# A minibinder for ATP synthase subunit delta

The target was ATP synthase subunit delta from Bacillota.

Target sequence: MNVISQRYAESLFDLALEENKLDDYLNDMKLVDEVLESDPQFVQFFSHVLIKDDVKCQLIDESFKGNINEYVLNFLKLLVKKRRIRYIGEIVKAFITLSHRHLGIEEGIIYSPYQLSTKEVQEIEQVMSKKENKKVTLKVRLDPSLVGGVKVEVNNRIYDGSIKNKVEVLKKELLRK

Starting binder: RPYSADTIIETLSKFRKGFREVVKEYFGDGNLALFLADDDDDDDLSEEVLKWMIRNGNFDPPP

Predicted structure:
Amino acid sequence: MNVISQRYAESLFDLALEENKLDDYLNDMKLVDEVLESDPQFVQFFSHVLIKDDVKCQLIDESFKGNINEYVLNFLKLLVKKRRIRYIGEIVKAFITLSHRHLGIEEGIIYSPYQLSTKEVQEIEQVMSKKENKKVTLKVRLDPSLVGGVKVEVNNRIYDGSIKNKVEVLKKELLRK
Amino acid sequence: RPYSADTIIETLSKFRKGFREVVKEYFGDGNLALFLADDDDDDDLSEEVLKWMIRNGNFDPPP
Repeated sequence: MNVISQRYAESLFDLALEENKLDDYLNDMKLVDEVLESDPQFVQFFSHVLIKDDVKCQLIDESFKGNINEYVLNFLKLLVKKRRIRYIGEIVKAFITLSHRHLGIEEGIIYSPYQLSTKEVQEIEQVMSKKENKKVTLKVRLDPSLVGGVKVEVNNRIYDGSIKNKVEVLKKELLRK
Repeated sequence: RPYSADTIIETLSKFRKGFREVVKEYFGDGNLALFLADDDDDDDLSEEVLKWMIRNGNFDPPP
């Protein structure tokens, strides 16, 4: 983690707390991350030396304005102007981690050989939250090579639904305790 | 305006459209691979300056 990238994330985090809007900022940063992670060319676009900053900032406005907080919008433009946008992934990750720590939310990963519906993810999150005695949020990572089924990693522990490669098997395994 | 699948899809659609238009205008065939390095601005700005810039939408440093 770059020290300067951490400072940018902490600055936005402190601002979100001062505004009493941390949940909103957190959702906005997750949206930004989702959009920018969808194609590696998107971060390349913002890092390109031939594309003018005004053009980069206008794309930010056209894409995000109305759907994210104005200060998050300004934050993205700041990263363009200060030549830090290529670190956006690190910055968003740091912001999400700071926010989750403050909110008492544990982060985890579902490893799945197939796509899971939003409802299936939410069901696993609910079960894991009971098990961990904290709110748990889970990000899905597709791994078609998984033979043993759906796995959940939270707090350096792995929970494996190994028998039938199904969310229901995993939920039963998690609920045994 | 909640964080939802519909919001993600809408935002991504707008981003892709604008992205493609700009890349076509600058590079014709949408070849983005050249000249990808952007110089780091090595400003060591304090958290308070960064927050001021964000609040005001003004990215010229006050100091």

All structures and outcomes described here were computed, and none was tested by experiment.

## The two helices and the loop between them

The starting binder, the first template, received F to Y at position 19, D to E at 39 and I to S at 54. This mutant was predicted to bind far less tightly. Binder F19 had rested against target Q41, F42 and F45, and binder I54 among target L15, Y71, F75 and L78. Hydroxyls may have suited these largely nonpolar sites poorly, but the mutant could not be placed reliably.

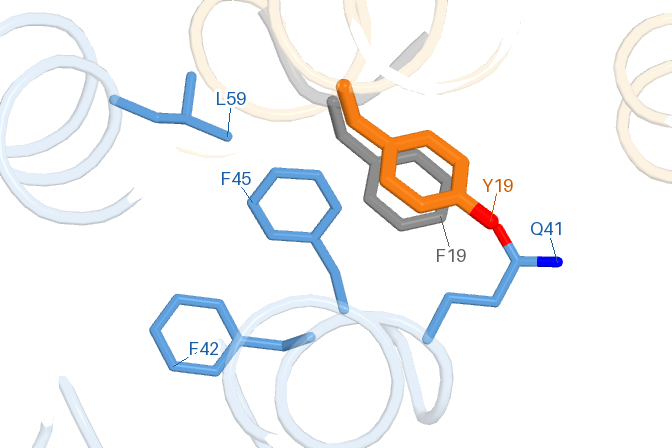
F to Y at position 19 beside target Q41, F42 and F45, with the old side chain gray, the new orange and target residues blue. Throughout, dashed lines are the polar contacts of just the one model drawn; the text counts only contacts that most of the models share.

With Y to G at position 3, F to Q at 35, R to K at 55 and G to Y at 57, predicted binding stayed about level, and the template was kept. Binder G3 gave up target N27, K30 and L31, and binder K55 lacked arginine's salt bridge to target E18. The new tyrosine lay against target K77 and N74, perhaps compensating.

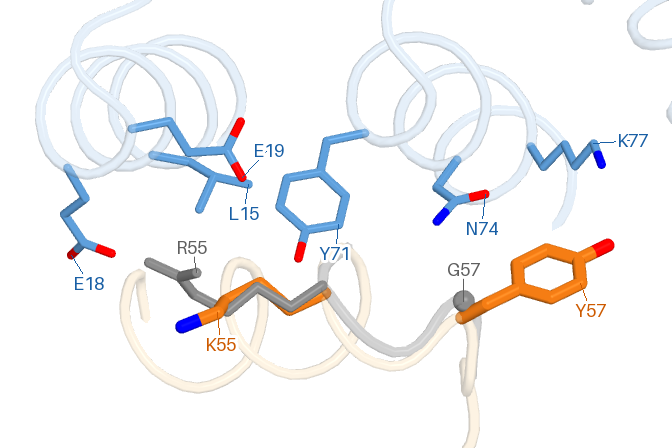
R to K at position 55 and G to Y at 57, near target E18, Y71, N74 and K77.

Carrying A to P at position 37, D to A at 38 and D to H at 42, the modelled complex appeared more stable, and this mutant became the template. Binder P37 met target S47 and took over from position 38 a backbone hydrogen bond to target R86. Position 42 lost its salt bridge to target R84. Proline may have stiffened the loop, though its contribution was not isolated.

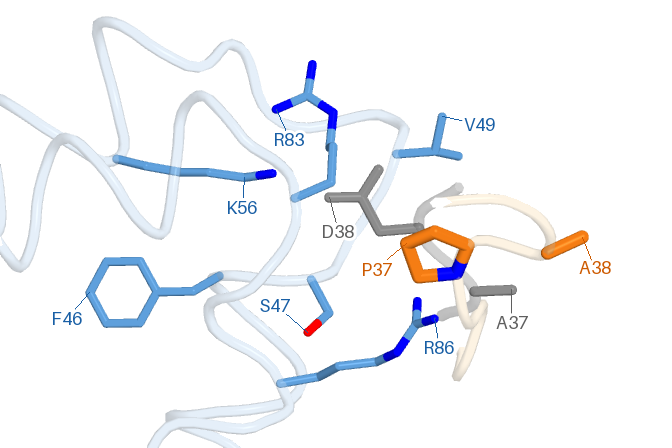
A to P at position 37 and D to A at 38, near target S47 and R86.

The mutant with I to S at position 8, L to Y at 34, K to H at 51 and F to W at 59 was predicted to bind far less tightly than this template. Serine lost the packing against target L31, and histidine the salt bridge to target E18. Tryptophan kept phenylalanine's packing partners but not its backbone hydrogen bond to target K82.

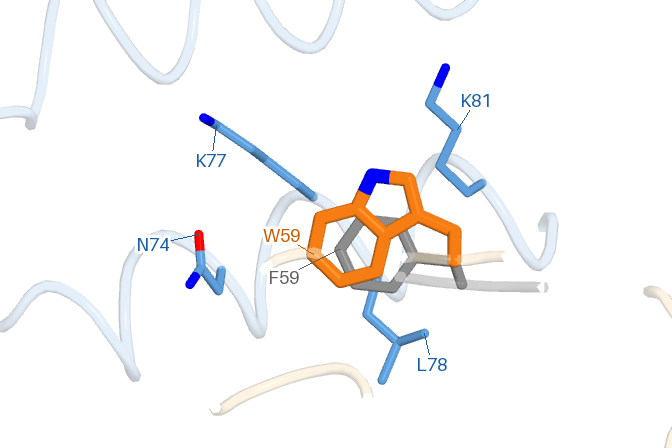
F to W at position 59, beside target N74, K77, L78 and K81.

After K to F at position 14, I to V at 54 and R to K at 55, computed binding went down. Binder K55 kept arginine's contacts, and position 14 remained peripheral. Valine, one carbon shorter than isoleucine, no longer reached target L78, suggesting an underfilled hydrophobic site.

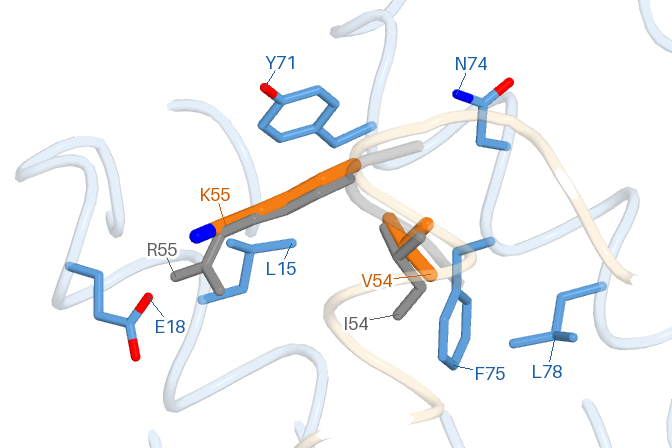
I to V at position 54 and R to K at 55, near target L15, E18 and L78.

## The amino terminus and the helix faces

With Y to H at position 3, V to I at 22, D to P at 39 and L to I at 50, the predicted complex appeared more stable, and all four mutations entered the template. Binder H3 hydrogen-bonded to target D28 and the backbone of target N67, while binder I22 extended to target L59. Binder I50 kept leucine's partners, and the proline only grazed the target. The new hydrogen bonds and fuller packing could both have helped.

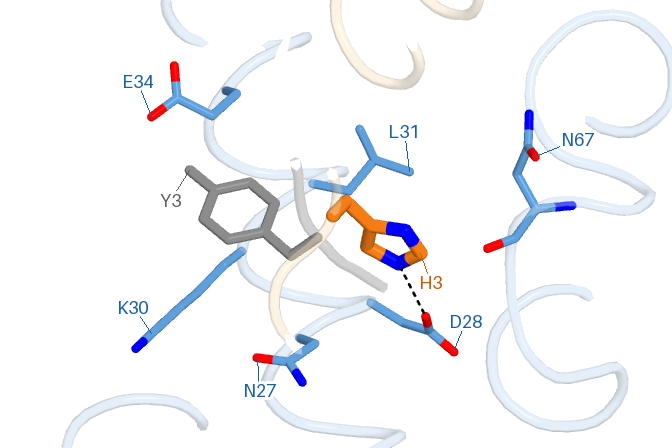
Y to H at position 3, among target N27, D28, L31 and N67.

A mutant combining K to F at position 14, P to Q at 39, E to N at 47 and I to L at 54 was predicted to bind far less tightly than the new template. Asparagine removed a negative charge from beside target E10 and D14, but leucine lost target Y71 and the binder shifted. Side-chain shape at 54 may have mattered alongside hydrophobicity.

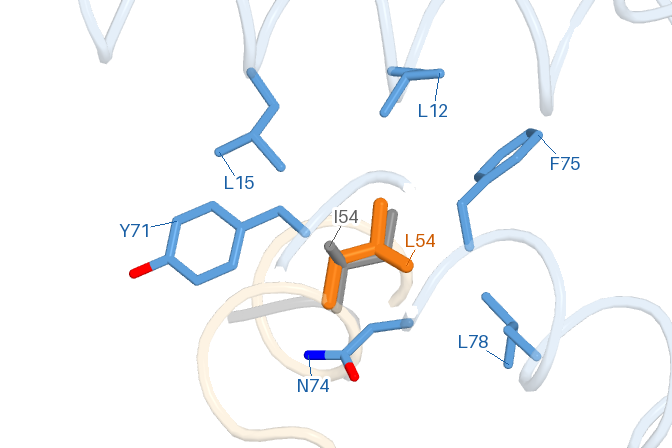
I to L at position 54, among target L15, Y71, F75 and L78.

On mutation of D to P at position 40, L to R at 45, I to K at 54 and F to L at 59, predicted binding fell steeply. The binder moved: its R45 and K54 found no lasting partners, and its L59 lay against target L50. The cost of burying lysine in a nonpolar site plausibly helped dislodge the second helix.

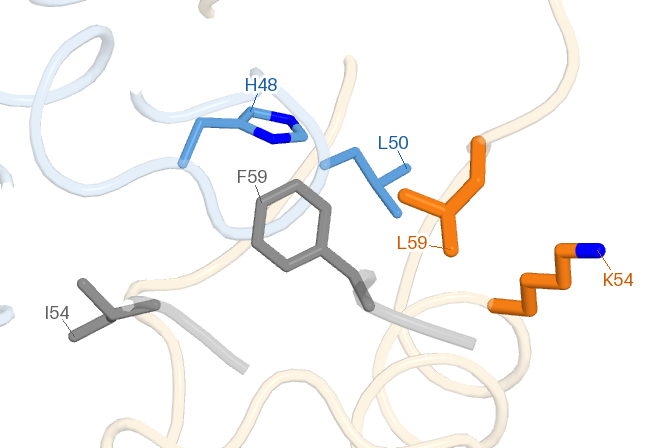
F to L at position 59 and I to K at 54, with target H48 and L50, the old binder overlaid on the new pose.

Carrying A to K at position 33, L to F at 36 and M to Q at 53, the modelled complex appeared far less stable. Position 36 left target H48, and glutamine kept target L78 but lost target K82 as the binder shifted. Methionine may have matched that lysine's hydrocarbon stem better than an amide did.

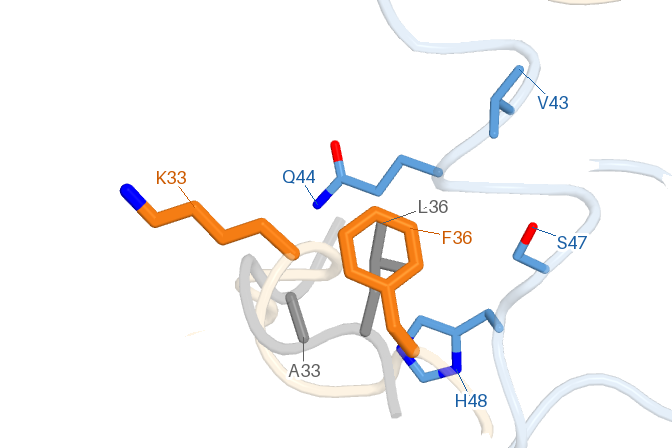
L to F at position 36 and A to K at 33, near target Q44, S47 and H48.

The mutant with H to R at position 3, I to E at 22 and L to Y at 36 was expected to bind less tightly. In an altered pose, arginine exchanged histidine's contacts for a salt bridge to target E34. Glutamate withdrew from target F45, V55 and L59, a patch probably too nonpolar for a carboxylate.

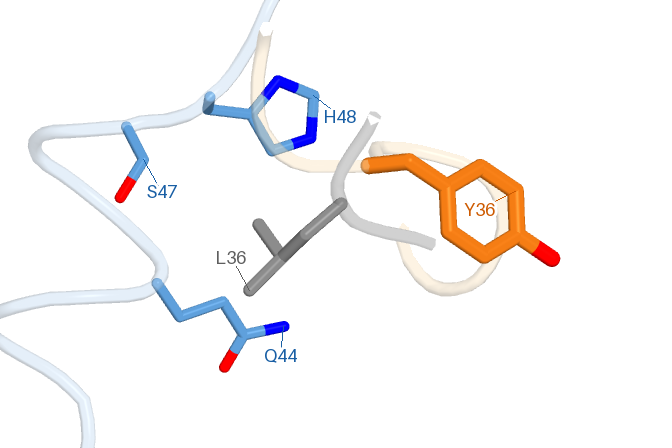
L to Y at position 36, beside target Q44, S47 and H48.

With L to F at position 12, K to R at 51 and R to M at 55, computed binding dropped sharply. Binder F12 took up target D39, F42, F46 and L59, the template's site for binder F15, so the larger ring may have pulled the helix out of register. Methionine also forfeited a salt bridge to target E18.

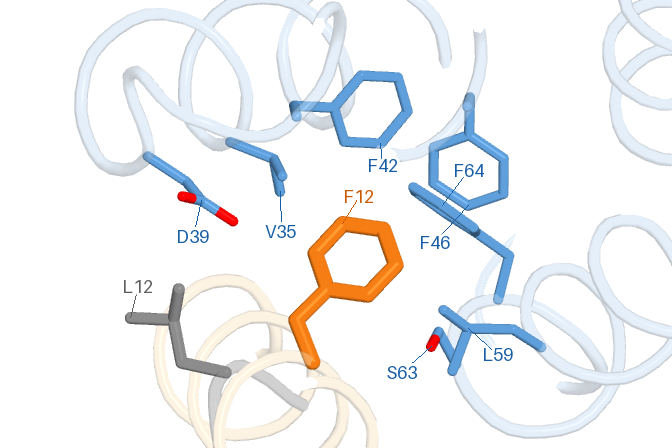
L to F at position 12, near target F42, F46 and L59, the old binder overlaid on the new pose.

Bearing L to T at position 12, F to L at 15, F to Y at 35 and I to Y at 50, the predicted complex appeared less stable. Threonine only brushed target V35 and S38, where leucine had packed, and binder L15 offered target F42 and F46 no aromatic partner. Hydrogen bonds from the tyrosines to target S47 and Y8 apparently did not make up the difference.

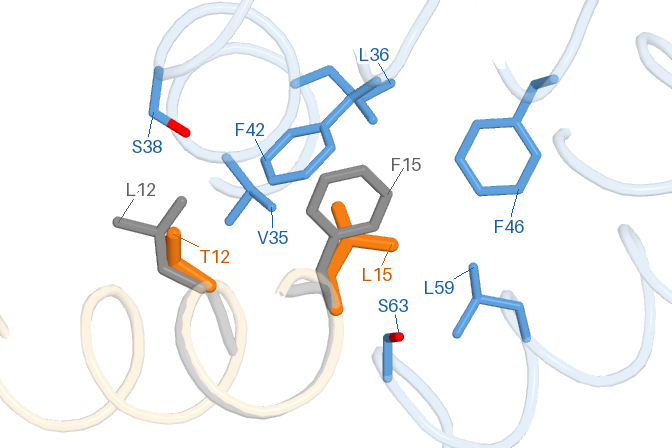
F to L at position 15 and L to T at 12, near target V35, F42 and F46.

## The central loop and the carboxy-terminal tail

The mutant with I to E at position 8, F to L at 27, P to Y at 37 and L to R at 45 was predicted to bind less tightly. Binder Y37 gained contacts with target S47, H48 and R83. However, position 8 lost target E34, position 27 lost target I51, and arginine brought a like charge close to target K82.

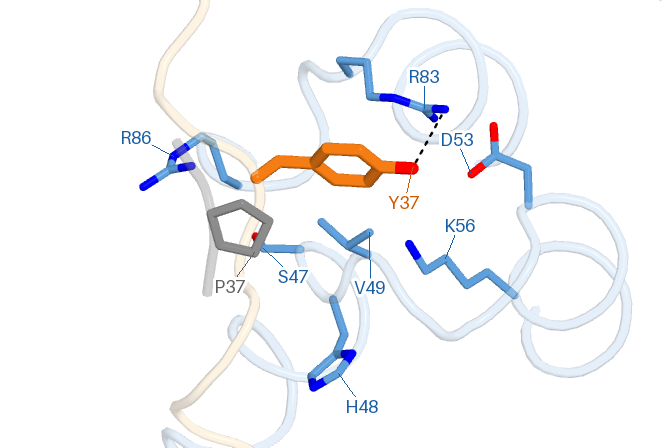
P to Y at position 37, among target S47, H48, V49, R83 and R86.

After P to Y at position 39, I to N at 54 and F to W at 59, predicted binding went far down. Asparagine abandoned isoleucine's hydrophobic site, and tryptophan moved from the surface around target L78 to target L50. The rearrangement resembled that seen with lysine at 54, again suggesting that polarity there was poorly tolerated.

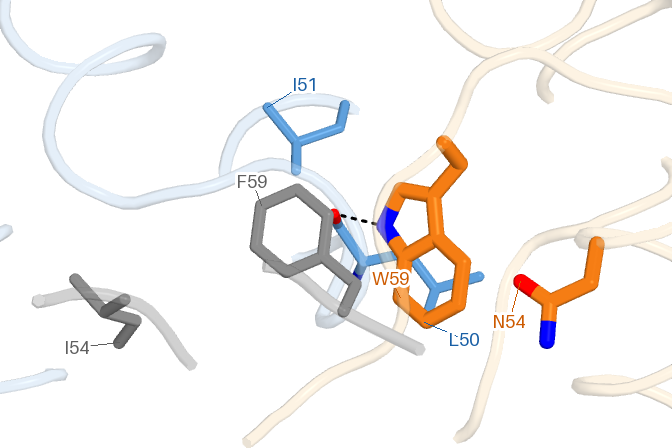
F to W at position 59 and I to N at 54, with target L50 and I51, the old binder overlaid on the new pose.

Carrying K to Y at position 14, L to E at 45, E to R at 47 and F to Y at 59, the modelled complex appeared far less stable. Binder E45 formed salt bridges with target K82 and R84, and binder R47 with target E10 and D14. These complementary pairings left the result unexplained, although position 14 lost target E62 and binder H3 lost target N27 and D28.

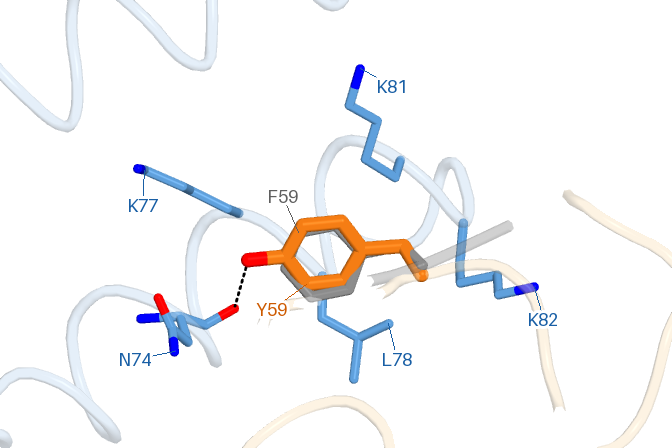
F to Y at position 59, beside target N74, K77, L78 and K81.

## The first helix and its surroundings

The mutant with F to W at position 15, L to P at 34, P to V at 37 and L to F at 45 was predicted to bind far less tightly. In a shifted pose, binder W15 left target F42 and F46 for target V55, Q58 and E62. The indole may have been too large for phenylalanine's site.

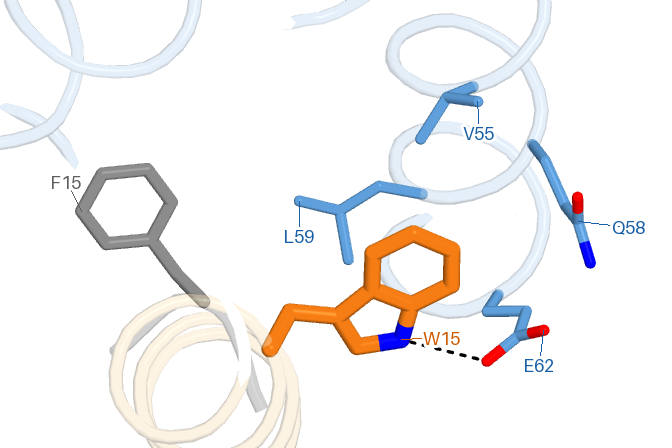
F to W at position 15, near target V55, Q58, L59 and E62, the old binder overlaid on the new pose.

With R to K at position 16, D to Y at 43 and M to V at 53, computed binding fell greatly. Lysine preserved the salt bridge to target D39, but valine fell short of target K82, and neighbouring binder I54 lost target L78. A short, branched residue at 53 may have loosened the second helix.

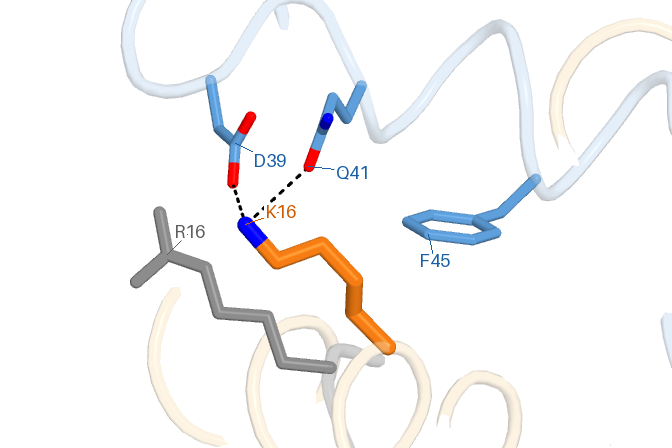
R to K at position 16, near target D39 and F45, the old binder overlaid on the new pose.

Bearing P to S at position 2, T to N at 11, L to T at 36 and F to D at 59, the predicted complex appeared far less stable. The binder shifted, and its N11 traded packing against target V35 and F64 for a hydrogen bond to target S63. Aspartate kept none of phenylalanine's contacts, suggesting that target K77 and K81 had served mainly as packing surfaces.

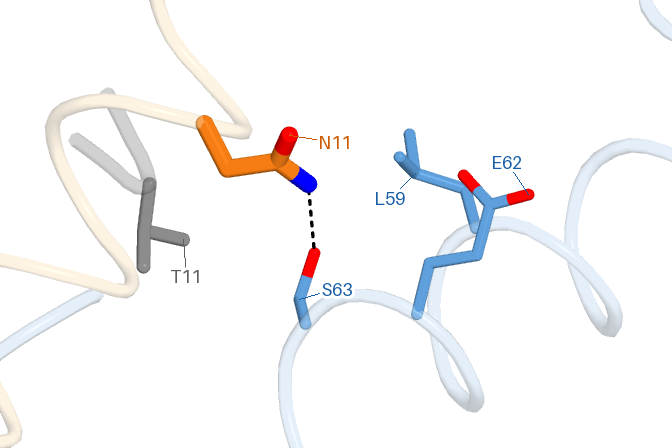
T to N at position 11, near target E62 and S63, the old binder overlaid on the new pose.

## The interface as a whole

The best design was the template carrying H3, I22, P37, A38, P39, H42 and I50, and it was predicted to bind far more tightly than the starting binder.

Final sequence: RPHSADTIIETLSKFRKGFREIVKEYFGDGNLALFLPAPDDHDDLSEEVIKWMIRNGNFDPPP

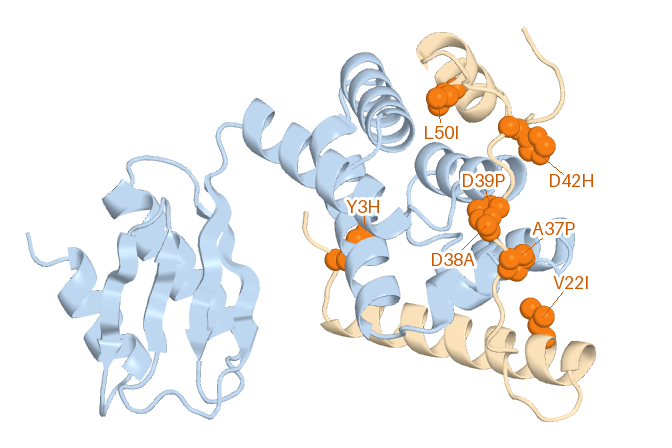
The final complex, with the target pale blue, the binder pale orange and side chains that differ from the start as orange spheres.

Because mutations came in groups, preferences at single positions remained inferences. The predictions favored closely fitted hydrophobic residues on both binder helices. On the first, these were L12 against target V35, F15 against target F42 and F46, and I22 against target F45, V55 and L59. On the second helix and tail, binder M53, I54 and F59 covered the surface around target L78, and every mutant replacing one of them fared worse.

At the edges, the predictions favored a hydrogen-bonding histidine at binder position 3, positive side chains at 16, 51 and 55 facing target D39 and E18, and a less acidic central loop containing prolines. They disfavored polar or charged residues at the hydrophobic anchors and larger rings at binder positions 12, 15 and 59. Added salt bridges or hydrogen bonds did not rescue mutants that had lost their packing or their pose.